Client: My target is an archaeal CRM domain-containing protein: MIKRYGTDSALEPTLHIGKAGIEGVVEELKIQLKSRKLVKVRFLRTSFIEGDKKELMQKLADLSGSELVQTRGNTAVYSRKG

My starting antibody Fv is: VH: QVQLQESGPGLVKPSETLSLTCTVSGFTESEYVDHWVRQAPGKGLEWLGVISQSGSTRYNTPFTSRLTISVDTSKNQFSLKLSSVTAADTAVYYCARVDWDFFDHWGQGTLVTVSS VL: EIVLTQSPDFQSVTPKEKVTITCRASQSIEDNLHWYQQKPDQSPKLLIKHADELVSGIPSRFSGSGSGTDFTLTINSLEAEDAATYYCQQDDKYPLTFGQGTKLEIK

Predicted structure:
């Protein structure tokens, strides 16, 4: 018994952050959060070369106006504020 | 089917520059980062550094003044230069590529000996 | 720099027995801990990612557990081909670091 996330999670990543960085997905994350309460984002290792993993994940929340509610490995879950 | 192959001189004189190239074939993913790792004989694995497709790098702290990693995406190659080598740099050098699925693809390794 | 300390450094094991290898991180790395196997004269092979996710194609006798600072690799019924050196590796922060390794031999 290790983590609630994993193969049994109902939430699958619908956004991926790669070499283009988080700036390219901010608007798409905002759009998805209009119709979904939670969005899971997967980060490729290329996204972490310039900075700290947790700082980047939080920066995406800040830029998208969302809340970072969970992390596991290279994935993060974001929710609508309010 | 993914293959990584290290190439370069297996013997380097002290104070000179160790230079290796990794050539990648059979890789089909569009997102990845490339690493160099080494292993001195009988010792553990030591991470040297990483390079992105855009050329952004991170180096392990002891190597920041001597290590340069570069990439040529048009040839599907990335390379290592380690300057001012000593006998302590004798090791098997591995290249590795990390793709979208977090698979590590490793080369077979090449021994580089630093000796007079 | 995050230091990973493995235990034991060396273990001689009888086939079919359960083997446990531990890895302790000098600070929390959450689940950003991966396990590799390296057989003599071979490159490392990824076994477990993110502490407990078995890589496709790796035998189910391998499992991983832990989070934060304390992690365990378990081989539930050792096979002769499992004789190798095992490394933990973290990617929570740069620089990436490996544990010092645990060598398993068959008695």
């Amino acid at each position: 018994m290790i983590k609630r996330y994993g193969t049994d999670s109902a939430l699958e990543p619908t956004l991926h952050i790669g070499k283009a960085g988080i700036e390219g997905v901010v608007e798409e994350l905002k759009i998805q959060l209009k119709s979904r309460k939670l969005v899971k984002v997967r980060f490729l290792r290329t996204s972490f070369i310039e900075g700290d993993k947790k700082e980047l994940m939080q920066k995406l929340a800040d830029l998208s106006g969302s809340e970072l509610v969970q992390t596991r490995g290279n994935t993060a879950v974001y929710s609508r504020k309010g | 089917q993914v293959q990584l192959q290290e190439s370069g001189p297996g013997l380097v004189k002290p104070s000179e520059t160790l230079s290796l190239t990794c050539t990648v074939s059979g890789f089909t993913e569009s997102e990845y980062v490339d690493h160099w790792v080494r292993q001195a004989p009988g010792k553990g694995l030591e991470w040297l550094g990483v390079i992105s497709q855009s050329g952004s790098t991170r180096y392990n702290t002891p190597f920041t003044s001597r290590l340069t990693i570069s990439v040529d995406t048009s040839k599907n190659q990335f390379s290592l230069k380690l300057s001012s080598v000593t006998a302590a740099d004798t090791a098997v050098y591995y290249c590795a590529r990390v793709d979208w699925d977090f698979f590590d693809h490793w080369g077979q390794g090449t021994l580089v000996t630093v000796s007079s | 720099e995050i230091v990973l300390t493995q235990s034991p450094d060396f273990q001689s094991v009888t086939p079919k027995e359960k083997v446990t290898i531990t890895c302790r991180a000098s600070q929390s790395i959450e689940d950003n801990l991966h396990w590799y196997q390296q057989k003599p004269d071979q490159s490392p092979k990824l076994l477990i990612k993110h502490a407990d996710e078995l890589v496709s194609g790796i035998p189910s006798r391998f499992s991983g557990s832990g989070s934060g600072t304390d992690f365990t690799l378990t081989i539930n019924s050792l096979e002769a081909e499992d004789a190798a050196t095992y490394y933990c590796q973290q990617d929570d922060k740069y620089p990436l670091t490996f544990g010092q390794g645990t060598k398993l031999e068959i008695k």

Where do they meet?

Consultant: The modelled site includes a helical stretch of the target carrying Arg45, Thr46, Phe48 and Ile49, along with the basic residues Lys19, Arg42, Lys53, Lys54 and Arg72. All structures and outcomes here are computed, not measured. Numbering runs sequentially along each chain, without an antibody scheme.

Client: Heavy-chain Tyr32 in CDR-H1 only grazes target Thr46. Is the Y32K variant a stronger binder?

Consultant: No, it's predicted to be weaker than the parent, meaning the best design so far. No reliable pose emerges. A lysine may be unwelcome beside such a basic surface, or the tyrosine may support its loop.

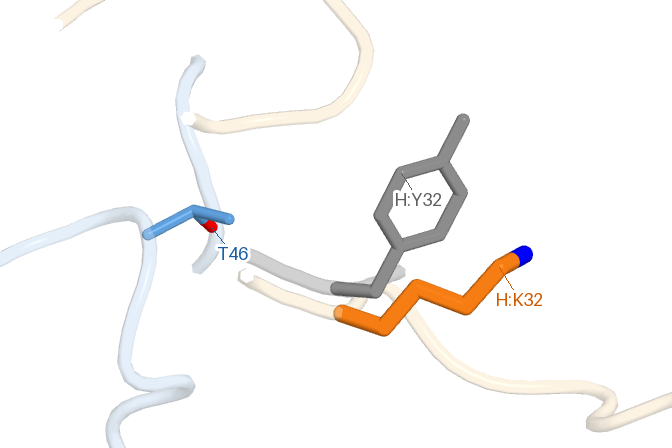
Heavy-chain Y32K is shown by target Thr46, with the old side chain gray, the new one orange and the target's residues blue. Throughout, dashed lines are the polar contacts of just the one model drawn; the text goes by what most predictions agree on, which may be fewer bonds.

Client: Heavy-chain Glu31 lies against target Lys19 and Leu44 and hydrogen-bonds to the Lys19 backbone, while heavy-chain Ser52 in CDR-H2 brushes target Ile49. Rate E31Y/S52L: helps, hurts, or neutral?

Consultant: It hurts predicted binding, and the complex becomes uncertain. Losing the hydrogen bond or adding bulk could be responsible, but this pair cannot separate the two changes.

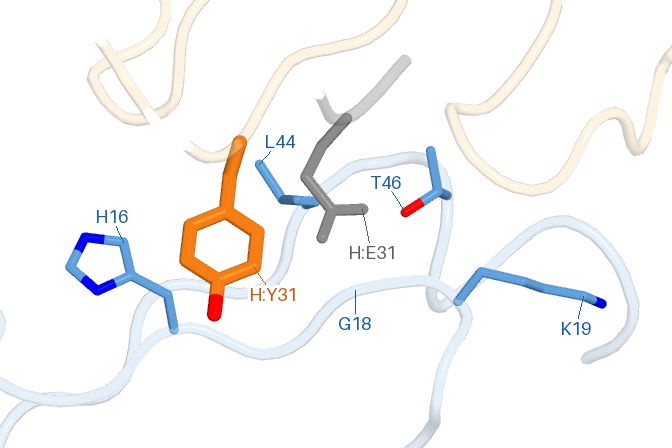
Heavy-chain E31Y is shown with target His16, Gly18, Lys19, Leu44 and Thr46.

Client: Does heavy-chain E31V, replacing that same glutamate alone, disrupt association with the target?

Consultant: Yes, modelled association is disrupted, again without a dependable pose. Neither valine nor tyrosine preserves the carboxylate, so both results are consistent with a need for it near target Lys19.

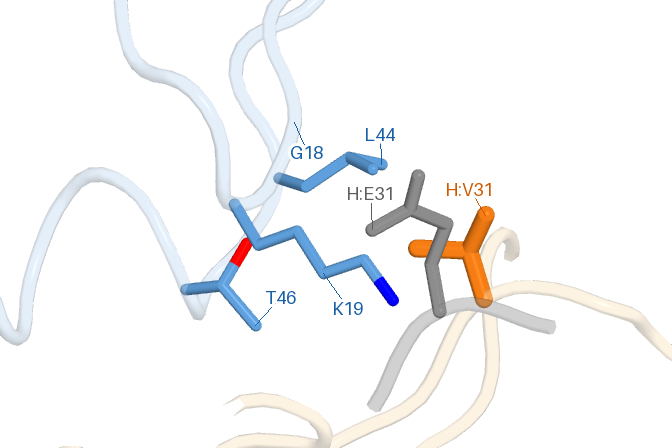
Heavy-chain E31V is shown with target Gly18, Lys19, Leu44 and Thr46.

Client: Heavy-chain Phe102 in CDR-H3 rests against target Asn74. How should F102D rank against the parent?

Consultant: Far above it in predicted binding, so it becomes the parent. The aspartate forms salt bridges with target Arg42 and Arg45 and hydrogen-bonds to Asn74. A small acid probably suits this polar patch because it offsets positive charge that the ring cannot. Elsewhere, the heavy-chain Ser30 backbone gains a hydrogen bond to target Lys19.

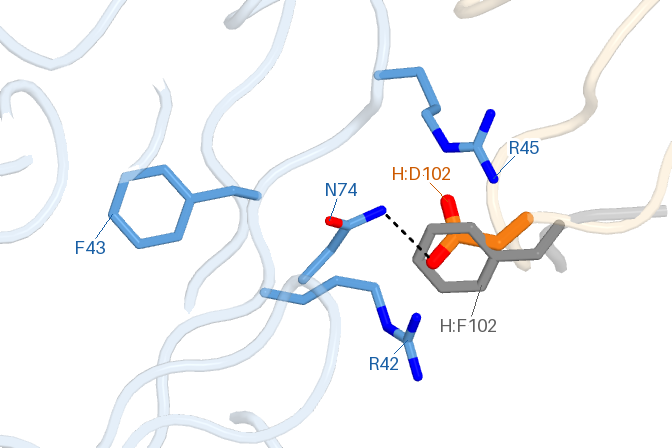
Heavy-chain F102D is shown with target Arg42, Phe43, Arg45 and Asn74.

Client: Heavy-chain Val33 in CDR-H1 touches target Arg45, Thr46 and Ile49. Would ordering V33T give me a better binder than I have now?

Consultant: No, a worse one is expected. Threonine keeps the first two contacts but loses Ile49, and heavy-chain Asp102 loses its bridge to target Arg42. The side chains are similar in shape, so trading a methyl for a hydroxyl is the likely cost.

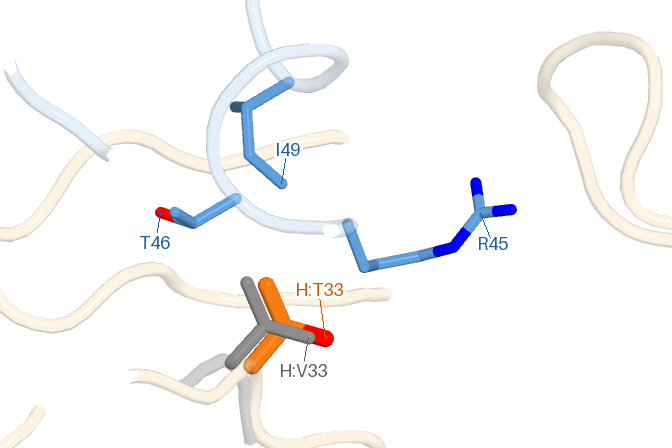
Heavy-chain V33T is shown with target Arg45, Thr46 and Ile49.

Client: Light-chain Asn32 in CDR-L1 sits against target Lys53 and hydrogen-bonds to it. Which way does binding move with N32I?

Consultant: Sharply downward in the prediction, with no trustworthy placement. An isoleucine side chain cannot accept that hydrogen bond and may leave the lysine's charge against a nonpolar surface.

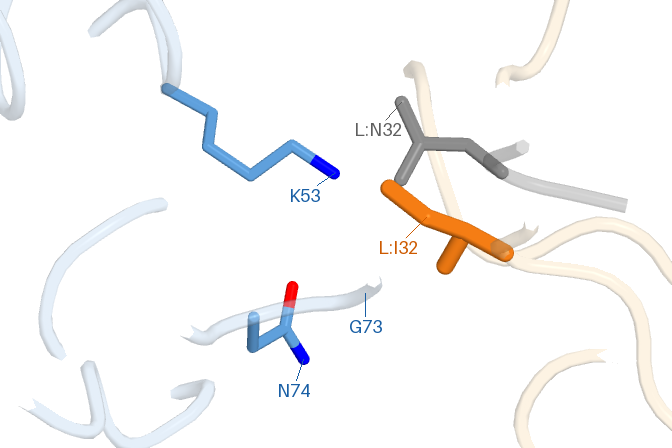
Light-chain N32I is shown with target Lys53, Gly73 and Asn74.

Client: Heavy-chain Asp102 now pairs with target Arg42 and Arg45 and bonds to Asn74. Is D102N a stronger binder?

Consultant: No, it's predicted to be weaker. Asparagine keeps the Asn74 hydrogen bond and touches Arg45, but both salt bridges go. With size nearly unchanged, this suggests the charge itself matters.

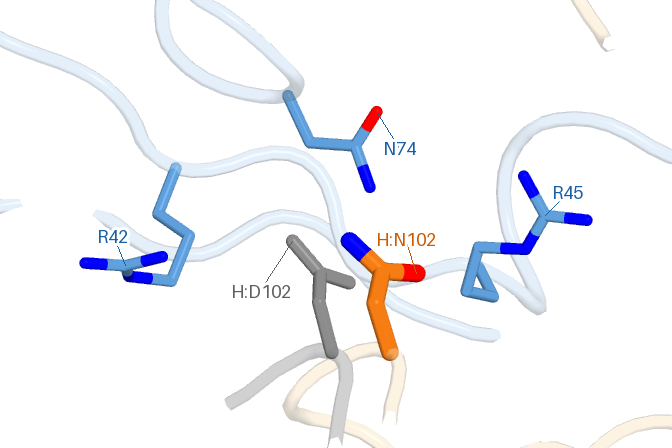
Heavy-chain D102N is shown with target Arg42, Arg45 and Asn74.

Client: Light-chain Asp31 touches target Arg4, bridges to Arg72 and hydrogen-bonds to the Gly73 backbone. Light-chain Lys93 in CDR-L3 pairs with target Asp52 but sits near the like-charged Lys54. Does D31W/K93N help, hurt, or do neither?

Consultant: It hurts predicted binding badly, leaving no clear pose to inspect. Replacing a well-connected acid with a bulky ring is a plausible cause, but both changes remove a salt-bridge partner, so neither takes the blame alone.

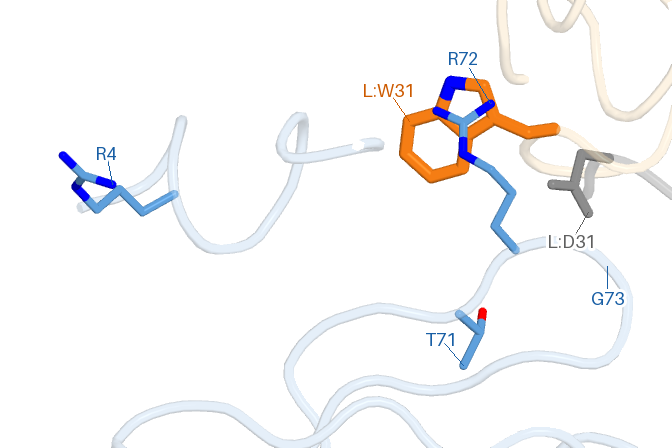
Light-chain D31W is shown with target Arg4, Thr71, Arg72 and Gly73.

Client: Light-chain Tyr94 in CDR-L3 leans on target Ile49. Does Y94S disrupt association?

Consultant: Yes, in the model it does. Serine makes a backbone hydrogen bond to target Asp52 but loses the Ile49 contact. It is probably too small to replace the ring's packing, even though heavy-chain Arg58 gains a salt bridge to target Asp52.

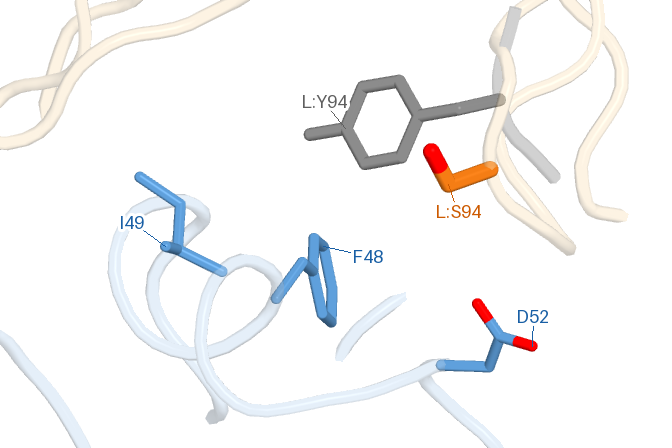
Light-chain Y94S is shown with target Phe48, Ile49 and Asp52.

Client: The light chain's own Asp52, in CDR-L2, forms a salt bridge with target Arg72. Where does D52S rank?

Consultant: Below the parent in computed binding. Serine still hydrogen-bonds to that arginine, but a neutral hydroxyl appears to be an incomplete substitute for a negative charge.

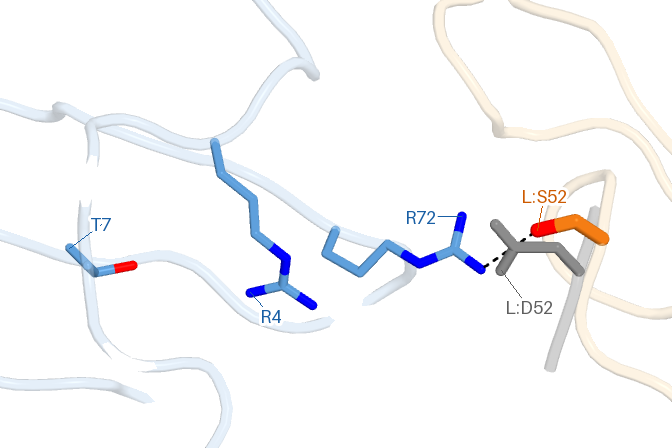
Light-chain D52S is shown with target Arg4, Thr7 and Arg72.

Client: Heavy-chain Asp104 in CDR-H3 has no consistent contact with the target. Would ordering D104E give me a better binder?

Consultant: Yes, a better one is predicted, and it joins F102D in the parent. Glutamate forms a salt bridge with target Arg45, probably because its extra methylene supplies the reach. There are trades: light-chain Asp91 gives up its bridge to that arginine, and heavy-chain Asp102 its hydrogen bond to target Asn74.

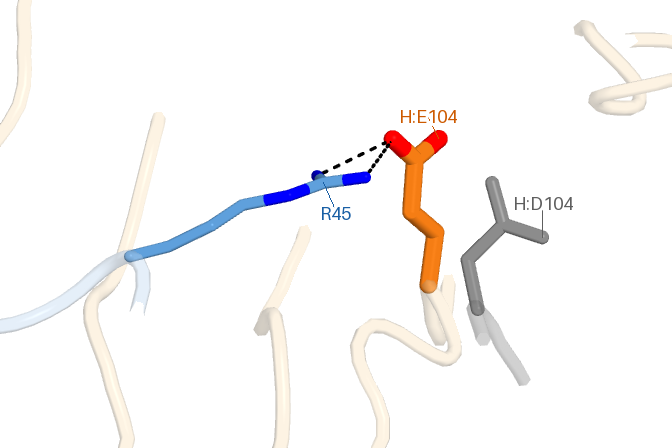
Heavy-chain D104E is shown with target Arg45.

Client: Light-chain Glu30 in CDR-L1 lies against target Lys54, and light-chain Lys93 touches and pairs with target Asp52. Which way does E30Q/K93T move binding?

Consultant: Neither way appreciably, by prediction, so the parent stays. The glutamine hydrogen-bonds to target Thr71, while the threonine touches target Asp52 without a salt bridge. That bridge may be dispensable, or the changes may offset each other.

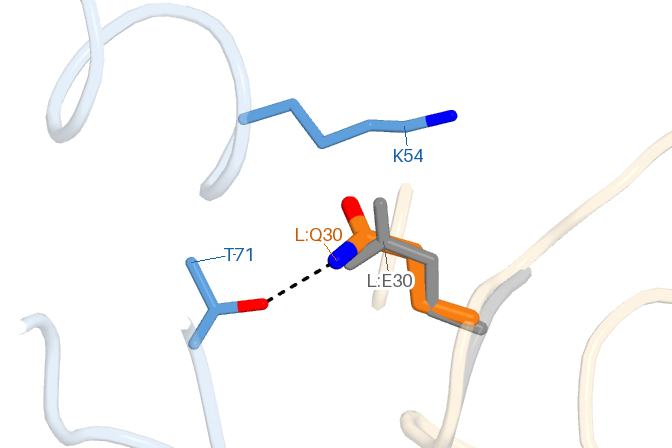
Light-chain E30Q is shown with target Lys54 and Thr71.

Client: Heavy-chain Val98 in CDR-H3 presses against target Arg45. Is V98T a stronger binder?

Consultant: No, it's predicted to be much weaker. Threonine still touches the arginine, but heavy-chain Glu104 loses its bridge there, while light-chain Asp91 regains one. Heavy-chain Trp100 also loses a backbone hydrogen bond to target Arg42. The added hydroxyl may unsettle the arrangement around these arginines.

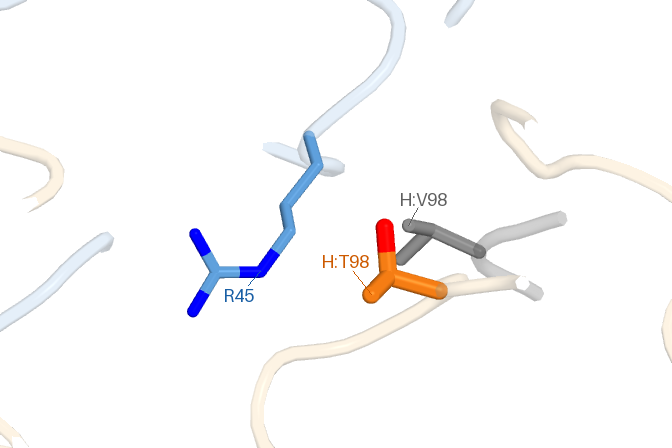
Heavy-chain V98T is shown with target Arg45.

Client: Heavy-chain Arg58 in CDR-H2 hydrogen-bonds to the backbone of target Ile49 and Glu50. How do you rate R58K?

Consultant: It hurts modelled binding greatly. Lysine touches Ile49 but makes neither bond, and light-chain Tyr94 loses its hydrogen bond to the target Phe48 backbone. Since the charge is preserved, arginine's broad, branched set of hydrogen-bond donors is probably what counts.

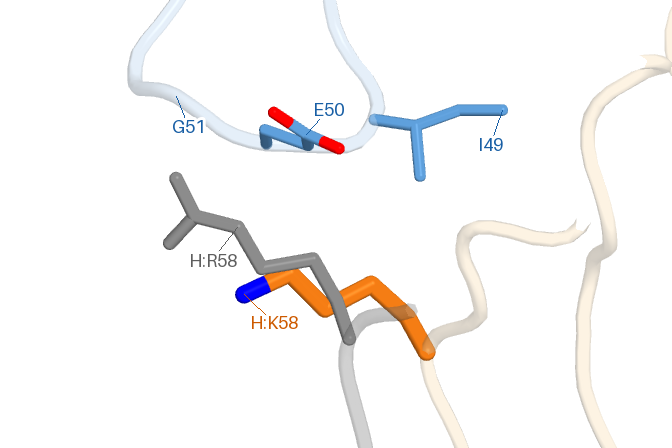
Heavy-chain R58K is shown with target Ile49, Glu50 and Gly51.

Client: Light-chain Asp91 in CDR-L3 makes a salt bridge with target Lys53. Does D91W disrupt association?

Consultant: Yes, severely in the prediction, and the binding geometry is left unresolved. Tryptophan removes the lysine's charge partner and may also be too large for the space.

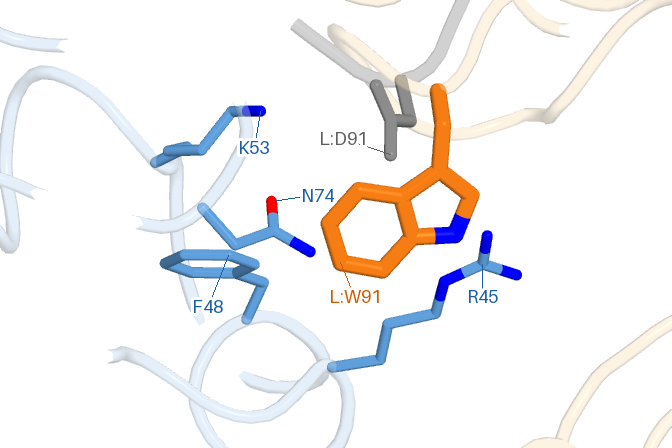
Light-chain D91W is shown with target Arg45, Phe48, Lys53 and Asn74.

Client: Light-chain Glu30 still rests on target Lys54, while light-chain Leu96 in CDR-L3 makes no lasting target contact. How should E30D/L96Y rank?

Consultant: Far above the parent in predicted binding, so both changes are kept. The aspartate forms a salt bridge with target Lys54, and the tyrosine just skims target Phe48. The shorter acid may position its charge better, and the ring may brace its loop, but no variant isolates either effect.

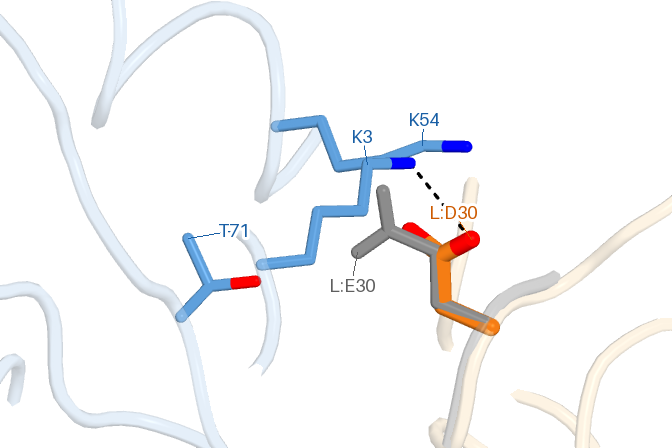
Light-chain E30D is shown with target Lys3, Lys54 and Thr71.

Client: Light-chain Tyr94 now contacts target Phe48 and Gly51, hydrogen-bonds to the Phe48 backbone and uses its own backbone to bond to target Asp52. Would ordering Y94M give me a better binder?

Consultant: No, a worse one is expected. Of those contacts, methionine keeps only the backbone bond to target Asp52. Together with the serine result, this suggests that neither a hydroxyl nor hydrophobic bulk alone replaces tyrosine.

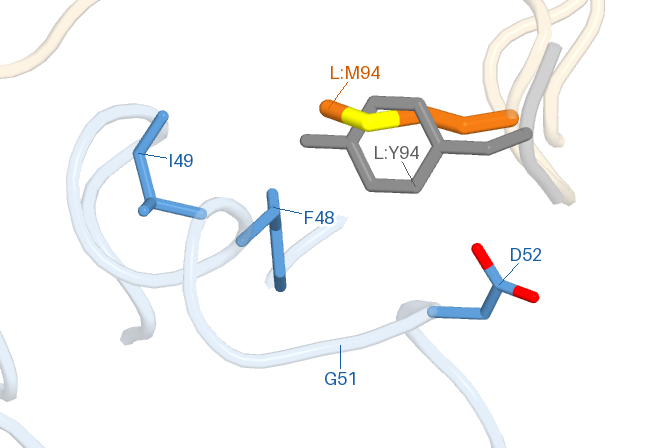
Light-chain Y94M is shown with target Phe48, Ile49, Gly51 and Asp52.

Client: Which design comes out best overall?

Consultant: The one carrying heavy-chain F102D/D104E and light-chain E30D/L96Y. It is predicted to bind far better than the start, with a confidently modelled interface. Its sequence is: VH: QVQLQESGPGLVKPSETLSLTCTVSGFTESEYVDHWVRQAPGKGLEWLGVISQSGSTRYNTPFTSRLTISVDTSKNQFSLKLSSVTAADTAVYYCARVDWDDFEHWGQGTLVTVSS VL: EIVLTQSPDFQSVTPKEKVTITCRASQSIDDNLHWYQQKPDQSPKLLIKHADELVSGIPSRFSGSGSGTDFTLTINSLEAEDAATYYCQQDDKYPYTFGQGTKLEIK

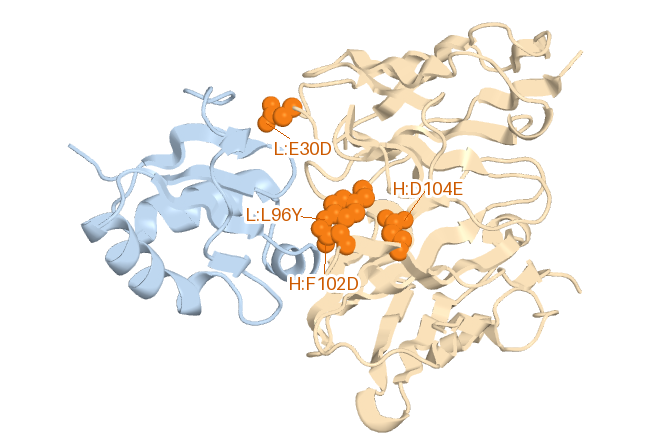
The whole final complex is shown with the target pale blue, the binder pale orange and the side chains that differ from the start as orange spheres.

Client: So what does this target want from a binder?

Consultant: The predictions favor acids placed to meet its basic residues. Heavy-chain Asp102 and Glu104 pair with target Arg42 and Arg45, respectively. Light-chain Asp91 meets target Lys53, light-chain Asp30 and Asp92 meet target Lys54, and light-chain Asp31, Asp52 and Glu53 surround target Arg72. Side-chain length appears to matter alongside charge.

They also favor specific hydrogen bonds: heavy-chain Glu31 and Arg58 and light-chain Tyr94 to the target backbone, and light-chain Asn32 to target Lys53. Nonpolar packing comes from heavy-chain Val33 and Val98 beside target Arg45, and heavy-chain Trp100 against target His16 and Leu44. Light-chain Tyr96 is supported only in combination with Asp30.

The predictions argue against neutralizing the acids that pair with the target's arginines, putting bulky or nonpolar groups at the polar contacts, and placing lysine at heavy-chain position 32. Even conservative swaps, threonine for either valine or lysine for heavy-chain Arg58, are expected to weaken binding.